Substitutions in a minibinder against a GyrI-like protein

The target is a GyrI-like domain-containing protein from Micrococcales.

Target sequence: MFEVLVREVPEQTVLAEQRHVTVDAISGLISEVVDRQRAAIEAAGGSGAAPSVIYHGVVDEVADGPVEVCTPVDPALLERVGLAARVEPAHREAYVSIPKPLVEFPAILTAYDAVEKWIGEHGETIIGSPREVYFGDFEAAGPEEPVVDIAFPIASR

Starting binder: QRYADPNVRITRAELREIVRRAYSSPGAARYAAQLYRTIVEALEENGLLKGGDVIDVKNVSPSIFPGSPEFRALLYELLMTALAKAARVRAAQ

The two are predicted to dock like this:
């Protein structure tokens, strides 16, 4: 059983790369963009923040998104980093935290379902694109240690 | 909502479209094809799939599906929704 939680997310400056890809290309795209964003921040003297993958449109065998890969960045580093950036607005979100064994089909789908069900049952309204927040150390994490949040932006009270 | 007739036929194309529509939300859509294939494989393994493009389904239960109880329930409800929609379309023709 998933524990669905709610949090306030402050406004953040993020490196942001948006692409149109179908499901076959998505994992390669995510890997490439995350690595590029991380490397640019480190070269500018910053250090690791959790990347997010935001699904703005449907991705399947024929539908191609768009999908956006974001990494929070200190605005003071933007000129040195030199990659595209935007402001992610402050928002409220419902989410579940899941450990590494659950970050794959079919378990990950049941996590999505749990958050959406909770949102409906508690009278909340989805107002934005769902995202996967990769905050954990996949290499070091134990099997019960959470590594990803599945999050849905929801309307303010 | 009640599913009226366990003998309602549905084509593979109809099932695929219903699954696609049910999981058309952004993050979940990535898994629609896998859900469809999982349903079809379970039907084939249990002798419930007939005629190539036509599914003649009887006595479907969650137990034919793989995975956790939650995943089995999800697949079952998706299939039963598809069967109900197929029955309504045929009744309207």
């Amino acid at each position: 059983m998933f524990e669905v939680l709610v949090r306030e997310v402050p406004e953040q400056t993020v490196l942001a790369e948006q692409r149109h890809v179908t499901v076959d290309a998505i994992s390669g795209l995510i890997s490439e963009v995350v690595d590029r964003q991380r490397a640019a921040i480190e070269a500018a003297g910053g250090s690791g923040a959790a990347p997010s993958v935001i699904y703005h449109g449907v991705v399947d065998e024929v539908a191609d998104g768009p999908v956006e890969v974001c990494t929070p960045v200190d605005p003071a580093l933007l000129e040195r980093v030199g990659l595209a950036a935007r402001v992610e607005p402050a928002h409220r979100e419902a989410y579940v935290s899941i450990p590494k064994p659950l970050v794959e089909f079919p378990a990950i789908l049941t996590a999505y379902d749990a958050v959406e069900k909770w949102i409906g049952e508690h009278g909340e309204t989805i107002i934005g694109s769902p995202r996967e927040v990769y905050f954990g150390d996949f290499e070091a994490a134990g099997p019960e240690e959470p590594v990803v949040d599945i999050a849905f932006p929801i309307a303010s009270r | 909502q009640r599913y009226a007739d366990p003998n309602v036929r549905i084509t593979r194309a109809e099932l695929r479209e219903i699954v696609r529509r049910a999981y058309s939300s952004p993050g979940a859509a990535r898994y629609a094809a896998q859900l469809y294939r999982t349903i079809v494989e379970a039907l084939e393994e249990n002798g419930l799939l007939k005629g190539g493009d036509v599914i003649d389904v009887k006595n479907v239960s969650p137990s034919i599906f793989p995975g956790s109880p939650e995943f089995r329930a999800l697949l079952y409800e998706l299939l039963m929704t598809a069967l109900a929609k197929a029955a309504r379309v045929r009744a309207a023709q």

All structures and binding effects here are inferred by computation, and none has been measured.

1. The first variant is Ala33Ile, in the binder's second helix, where the alanine only grazes the target's Glu61. Against the starting design, our initial reference, it is predicted to come out about even. The isoleucine rests against Glu61, but a hydrocarbon side chain has little to offer a carboxylate, which may be why the closer contact earns nothing. Ala33 stays.

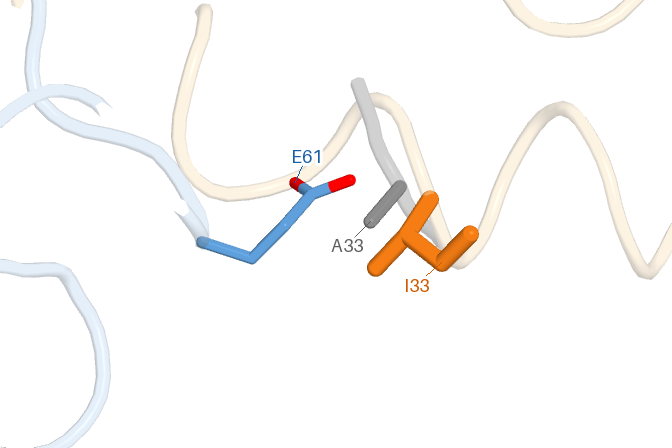
Ala33Ile beside the target's Glu61, with the old side chain gray, the new one orange and target residues blue. Dashes in these pictures mark polar contacts in a single prediction; the text counts only contacts that most of the models share.

2. Next are Gly27Ala, in the loop before helix 2, and Phe71Val, in helix 3. The glycine brushes the target's Tyr55, Tyr112 and Pro130, while the phenylalanine lies against its Pro106 and Thr110. With this pair, predicted affinity falls, and the reference is kept. No reliable bound arrangement emerges, so there are no new contacts to read. A methyl group might crowd the loop, or valine might cover too little surface, but the effects can't be separated.

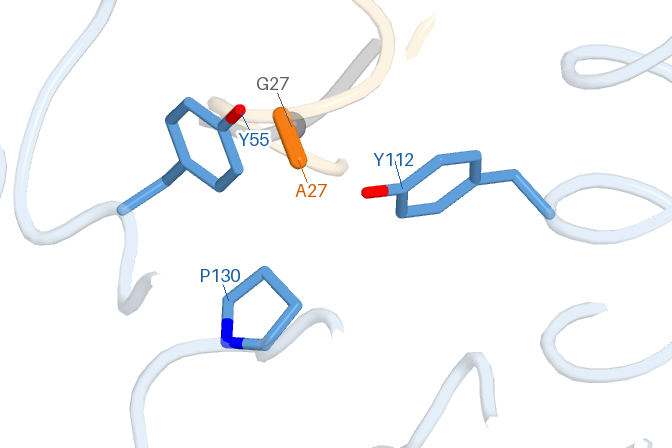
Gly27Ala with the target's Tyr55, Tyr112 and Pro130.

3. Arg30Ile and Gln34Phe both alter helix 2. Arg30 lies along the target's Val23, Tyr55 and Val59, hydrogen-bonds to Tyr55 and Tyr112, and forms a salt bridge with Glu132; its backbone also bonds to that of Val59. The binder's Gln34 leans on the target's Phe105. Here's the deal with this variant: it is predicted to bind far worse, and it is dropped. Its placement on the target is uncertain. Isoleucine has neither arginine's reach nor its polar tip, a plausible cause, though the new phenylalanine could contribute too.

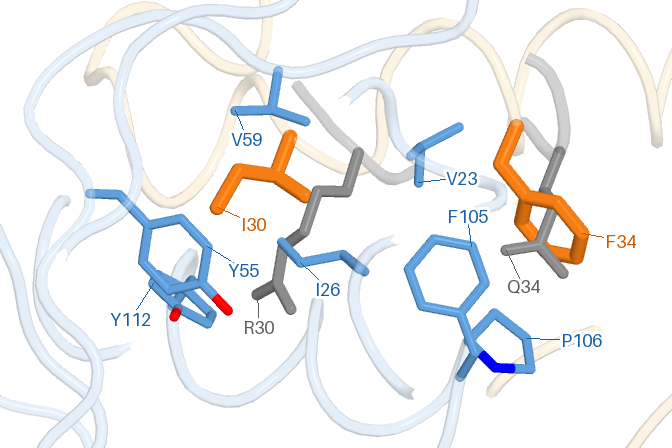
Arg30Ile and Gln34Phe with the target's Val23, Ile26, Tyr55, Val59, Phe105, Pro106 and Tyr112.

4. Gly51Asp changes a binder loop residue that has no lasting contact with the target. Relative to the reference, it is likely beneficial for binding, by prediction, and it becomes the new reference. The aspartate stays clear of the target too. Elsewhere, the binder's Arg30 picks up the target's Ile26, while its Arg16 loses a salt bridge to the target's Glu61 and its Ala29 leaves the target's Val58. These shifts don't explain the gain, though a less flexible loop is one possibility.

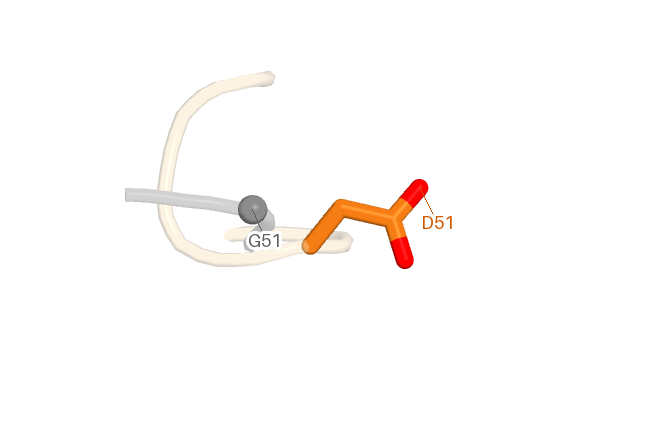
Gly51Asp, with no target residue near enough to be drawn.

5. Leu35Ile rearranges a helix 2 side chain that sits against the target's Phe105 and Leu109. Binding-wise, the variant is predicted to be severely impaired, so Leu35 stays. Isoleucine touches the same residues, and the binder's Ala29 even regains the target's Val58, so the contacts don't account for the drop. Isoleucine branches closer to the backbone and is less comfortable in a helix, which suggests that this spot needs leucine's shape as well as its hydrophobicity.

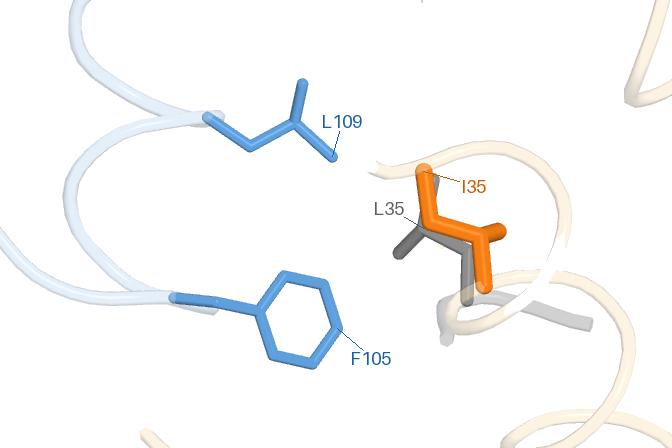
Leu35Ile against the target's Phe105 and Leu109.

6. Arg30Asp and Leu35Tyr come together in helix 2. The arginine supplies the polar links to the target's Tyr55, Tyr112 and Glu132, and the leucine covers its Phe105 and Leu109. This set is predicted to underperform the reference by a wide margin and is discarded. The model finds no convincing way to seat it. Aspartate would bring negative charge toward Glu132, and tyrosine may be too bulky for the leucine's place; either could be enough.

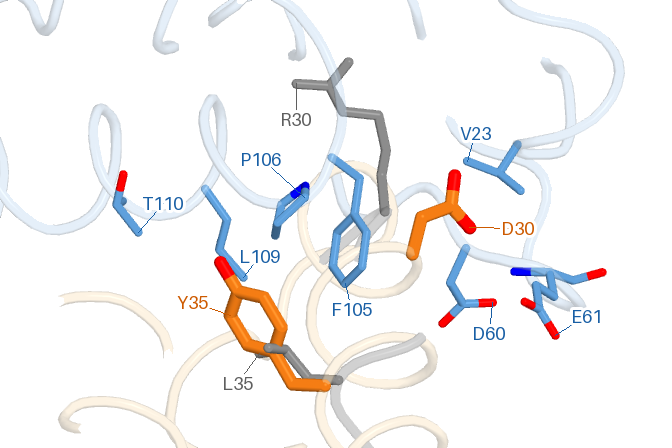
Arg30Asp and Leu35Tyr, laid onto the earlier design's pose, with the target's Val23, Asp60, Glu61, Phe105, Pro106, Leu109 and Thr110.

7. Ser63Ala changes a binder loop residue with no persistent target contact, and Phe71Glu replaces the helix 3 ring resting on the target's Pro106. With these, predicted affinity rises sharply, and both enter the reference. Ala63 makes no steady contact, and Glu71 only skims Pro106. The binder's Ser25, Ala28 and Ala29 now meet the target's Phe152, Tyr112 and Val58, respectively, although Arg30 gives up Val23, its hydrogen bond to Tyr112 and its bridge to Glu132. The binder may be settling differently, but neither substitution can claim the credit alone. Evidently position 71 can do without a ring in this setting.

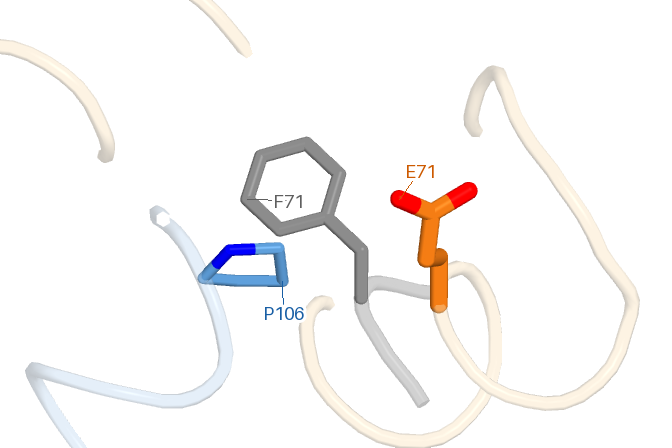
Phe71Glu near the target's Pro106, with the old binder laid onto the new pose.

8. This variant combines Gly27Glu, Gln34Met and Arg37His. The loop glycine sits lightly by the target's Tyr55, Tyr112 and Pro130; in helix 2, the glutamine touches the target's Phe105 and the arginine pairs with its Glu61. The upshot is far worse predicted binding, so the reference stands. Glu27 presses against the glycine's neighbors, Met34 keeps Phe105, and His37 has a hydrogen bond in place of the salt bridge. The binder's Arg30 recovers the target's Val23 and Glu132 but loses a hydrogen bond to its Ser27, and the binder's Thr38 leaves Phe105. Crowding at position 27 would fit the Gly27Ala variant too, but weaker pairing with Glu61 is also a candidate.

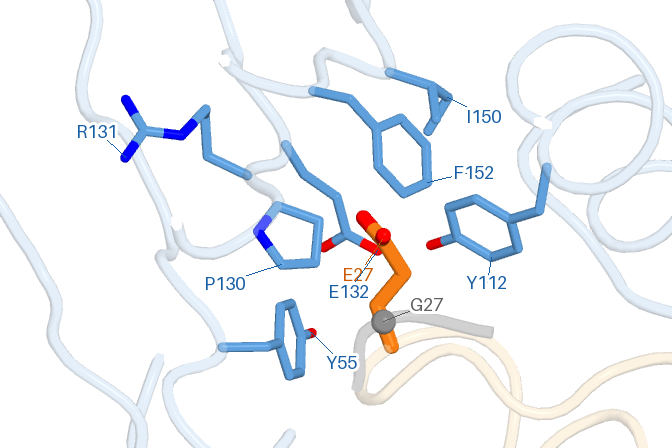
Gly27Glu among the target's Tyr55, Tyr112, Pro130, Arg131, Glu132, Ile150 and Phe152.

9. Here we have Ile64Thr in a binder loop, plus Thr81Ile and Arg90Glu in helix 3. Only Thr81 is in touch with the target, just reaching Asp113. The combination is predicted to benefit binding, and it becomes the reference. Ile81 now packs against Asp113, while Thr64 and Glu90 make no steady contact. The binder's Arg30 regains the target's Val23, Val59 and Glu132 and releases its Ile26 and Ser27, and the binder's Tyr23 leaves Asp113. Fuller packing at position 81 and the restored salt bridge could both help, though no substitution is isolated.

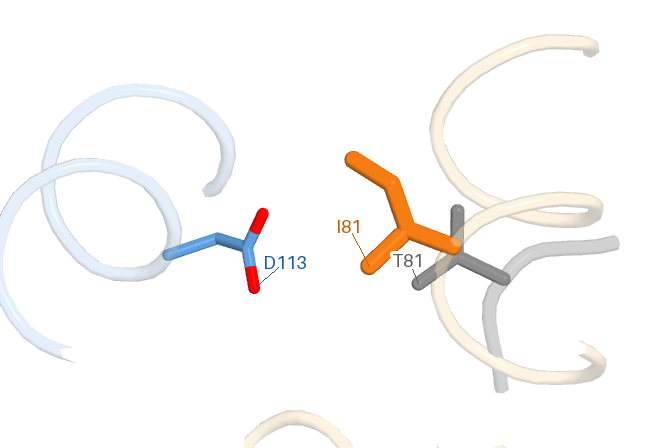
Thr81Ile next to the target's Asp113.

10. Arg30Gln acts alone on the helix 2 arginine, which again reaches the target's Val23, Tyr55, Val59, Tyr112 and Glu132. In binding terms the variant is predicted to be impaired, and Arg30 is retained. Glutamine keeps Val23, the Tyr55 hydrogen bond and the backbone bond to Val59, but loses the Val59 packing, the Tyr112 hydrogen bond and the Glu132 salt bridge. New contacts from the binder's Tyr23, Tyr31 and Leu75 don't compensate, and its Ile81 slips off the target's Asp113. The likely lesson is that length and positive charge suit this site, where a neutral amide does only part of the job.

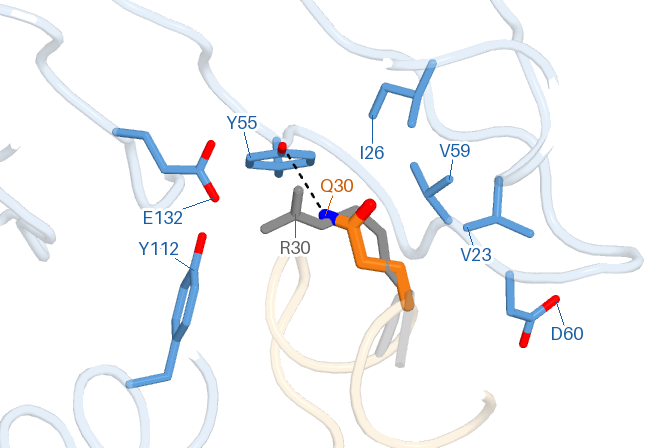
Arg30Gln with the target's Val23, Ile26, Tyr55, Val59, Asp60, Tyr112 and Glu132.

11. Pro26Phe replaces a loop proline nestled against the target's Tyr55, Gly57 and Pro130, and Leu78Asp replaces a helix 3 leucine lying on its Pro106, Leu109 and Thr110. The pair is predicted to trail the reference badly and isn't kept. Phe26 extends to the target's His56 and Val58, and the binder's Ala29 loses Val58. Asp78 still touches Leu109 and hydrogen-bonds to Thr110, but leaves Pro106. Putting a charge on a largely nonpolar patch is probably costly, and losing proline may loosen the loop. Touching more of the target doesn't guarantee a better design.

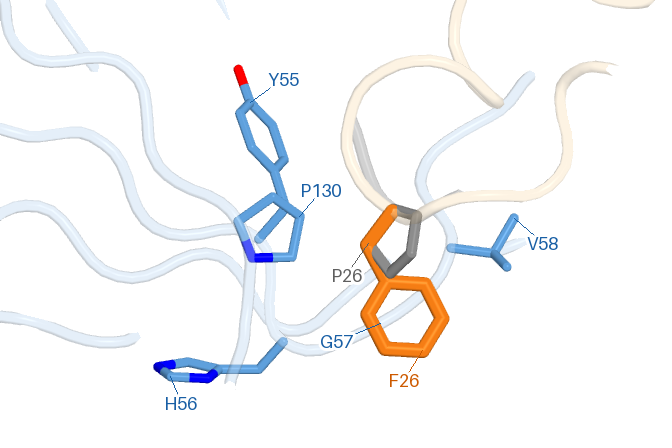
Pro26Phe with the target's Tyr55, His56, Gly57, Val58 and Pro130.

12. Arg30Val in helix 2 comes with Lys85Thr in helix 3. The arginine anchors the polar network around the target's Tyr55, Tyr112 and Glu132, and the lysine forms a salt bridge with its Asp113. With both replaced, computed affinity drops, so the reference is unchanged. Val30 keeps its packing on Tyr55 and Val59 and the backbone bond, but has no polar side-chain interactions, and Thr85 no longer holds on to the target. Losing these salt bridges is a reasonable explanation, though the lysine's share is unknown.

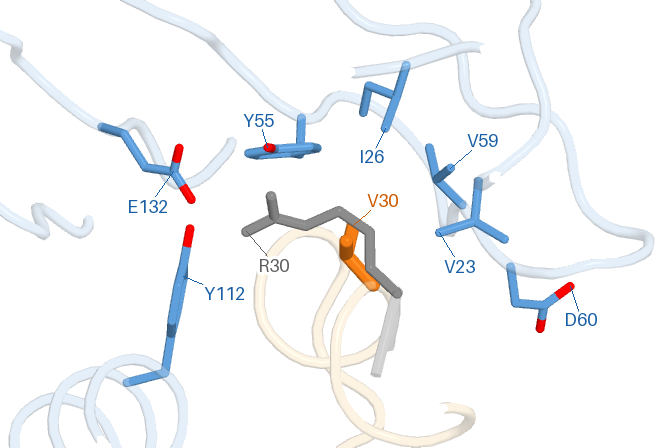
Arg30Val with the target's Val23, Ile26, Tyr55, Val59, Asp60, Tyr112 and Glu132.

13. Leu75Gly removes a helix 3 side chain that touches the target's Pro106. The story here is that predicted binding is about the same, and the reference keeps its leucine. Glycine makes no stable target contact, and nothing else shifts. The leucine's contact is probably peripheral, with the binder's Leu74 and Leu78 still covering Pro106.

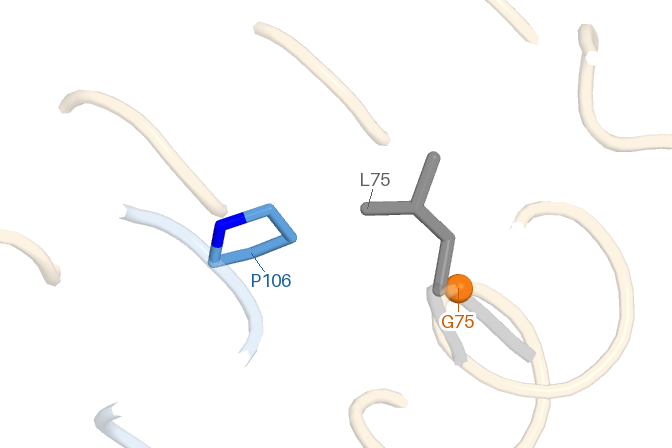
Leu75Gly beside the target's Pro106.

14. Leu35Arg returns to the helix 2 leucine on the target's Phe105 and Leu109. Compared with the reference, it is expected to be highly detrimental to binding, and it is set aside. No dependable bound structure is obtained. A long, charged side chain is presumably a poor match for this hydrophobic surface. Together with the isoleucine and tyrosine variants, this points to a position that is strict about both shape and chemistry.

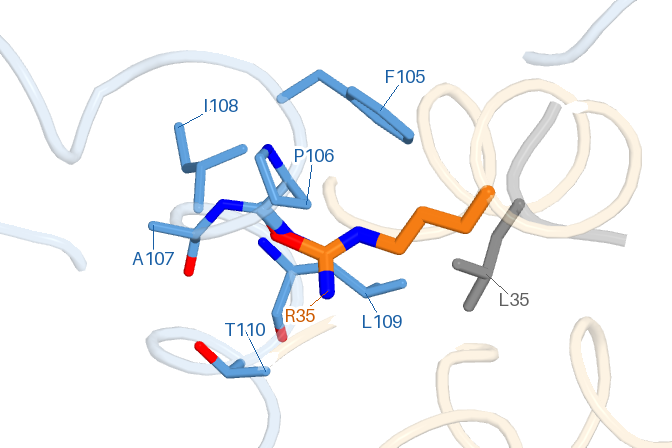
Leu35Arg with the target's Phe105, Pro106, Ala107, Ile108, Leu109 and Thr110.

15. Ala33Leu enlarges the helix 2 alanine at the fringe of the target's Glu61. As for binding, the prediction is essentially unchanged, so Ala33 remains. Leucine lies against Glu61, while the binder's Arg37 loses its salt bridge to that residue. As with isoleucine, nonpolar bulk beside this acid seems to be tolerated without adding anything.

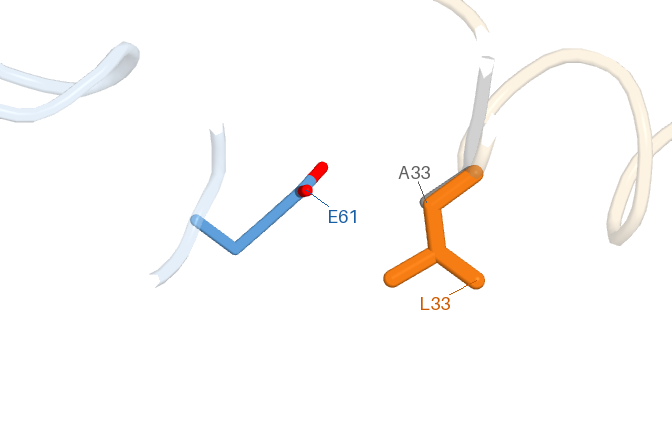
Ala33Leu beside the target's Glu61.

16. Tyr31Ile replaces a helix 2 ring that spans the target's Phe105, Ile108 and Leu109. The variant is predicted to underperform the reference and is not adopted. Isoleucine keeps those neighbors and adds the target's Tyr112. The binder's Thr38 and Leu75 also reach the target's Phe105, while its Ile81 loses the target's Asp113. The contacts alone don't explain the decline, but a broad aromatic face may fill this patch better than a short, branched side chain.

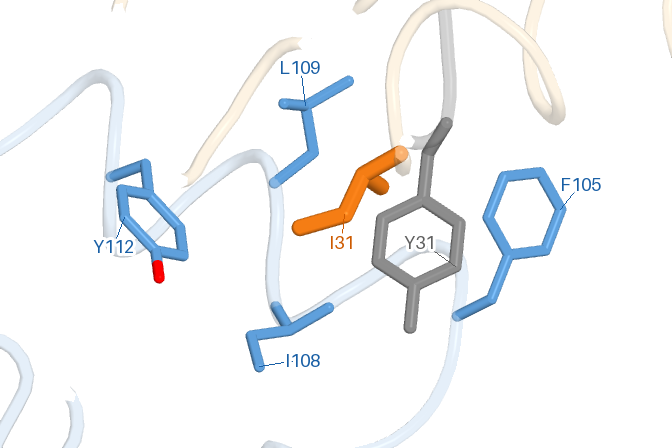
Tyr31Ile with the target's Phe105, Ile108, Leu109 and Tyr112.

The best design overall is variant 9, which carries Gly51Asp, Ser63Ala, Ile64Thr, Phe71Glu, Thr81Ile and Arg90Glu. It is predicted to bind far better than the starting design, and its interface is modelled with confidence.

Final binder: QRYADPNVRITRAELREIVRRAYSSPGAARYAAQLYRTIVEALEENGLLKDGDVIDVKNVSPATFPGSPEERALLYELLMIALAKAARVEAAQ

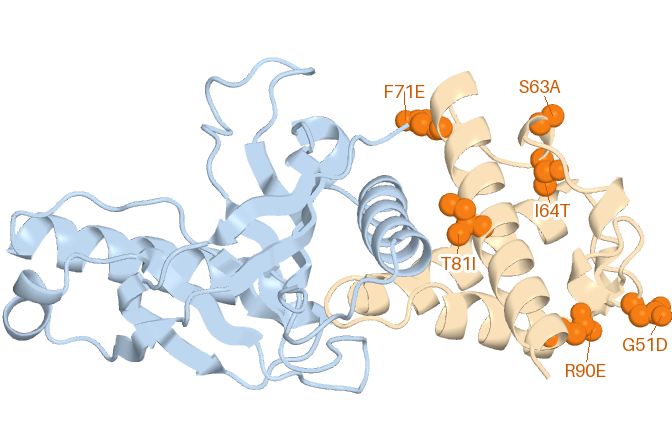
The final complex, with the target pale blue, the binder pale orange and the side chains that differ from the start as orange spheres.

So what does this target want? The predictions favor close nonpolar packing on its Phe105, Ile108 and Leu109, from an aromatic ring at binder position 31 and leucine specifically at 35. They also favor arginine at 30, long enough to run past the target's Val23 and Val59 and bond with its Tyr55, Tyr112 and Glu132.

The evidence is softer where substitutions came in groups. There, the predictions favor keeping Pro26 and Gly27 in the binder loop near the target's Tyr55 and Pro130, Gln34 by its Phe105, and Leu78 over its Pro106, Leu109 and Thr110. The target's acidic Glu61 and Asp113 appear well served by the binder's Arg37 and Lys85, with Ile81 alongside. The binder's Asp51, Ala63, Thr64, Glu71 and Glu90 accompany predicted gains while making little or no contact, so their roles remain unexplained.

Extra bulk at binder position 33 and the side chain at 75 seem to matter little. What the predictions argue against is shortening or neutralizing Arg30, trading Tyr31 or Leu35 for a branched isoleucine, putting charge at 35 and, more tentatively, putting charge at 78 or crowding the loop at 26 and 27.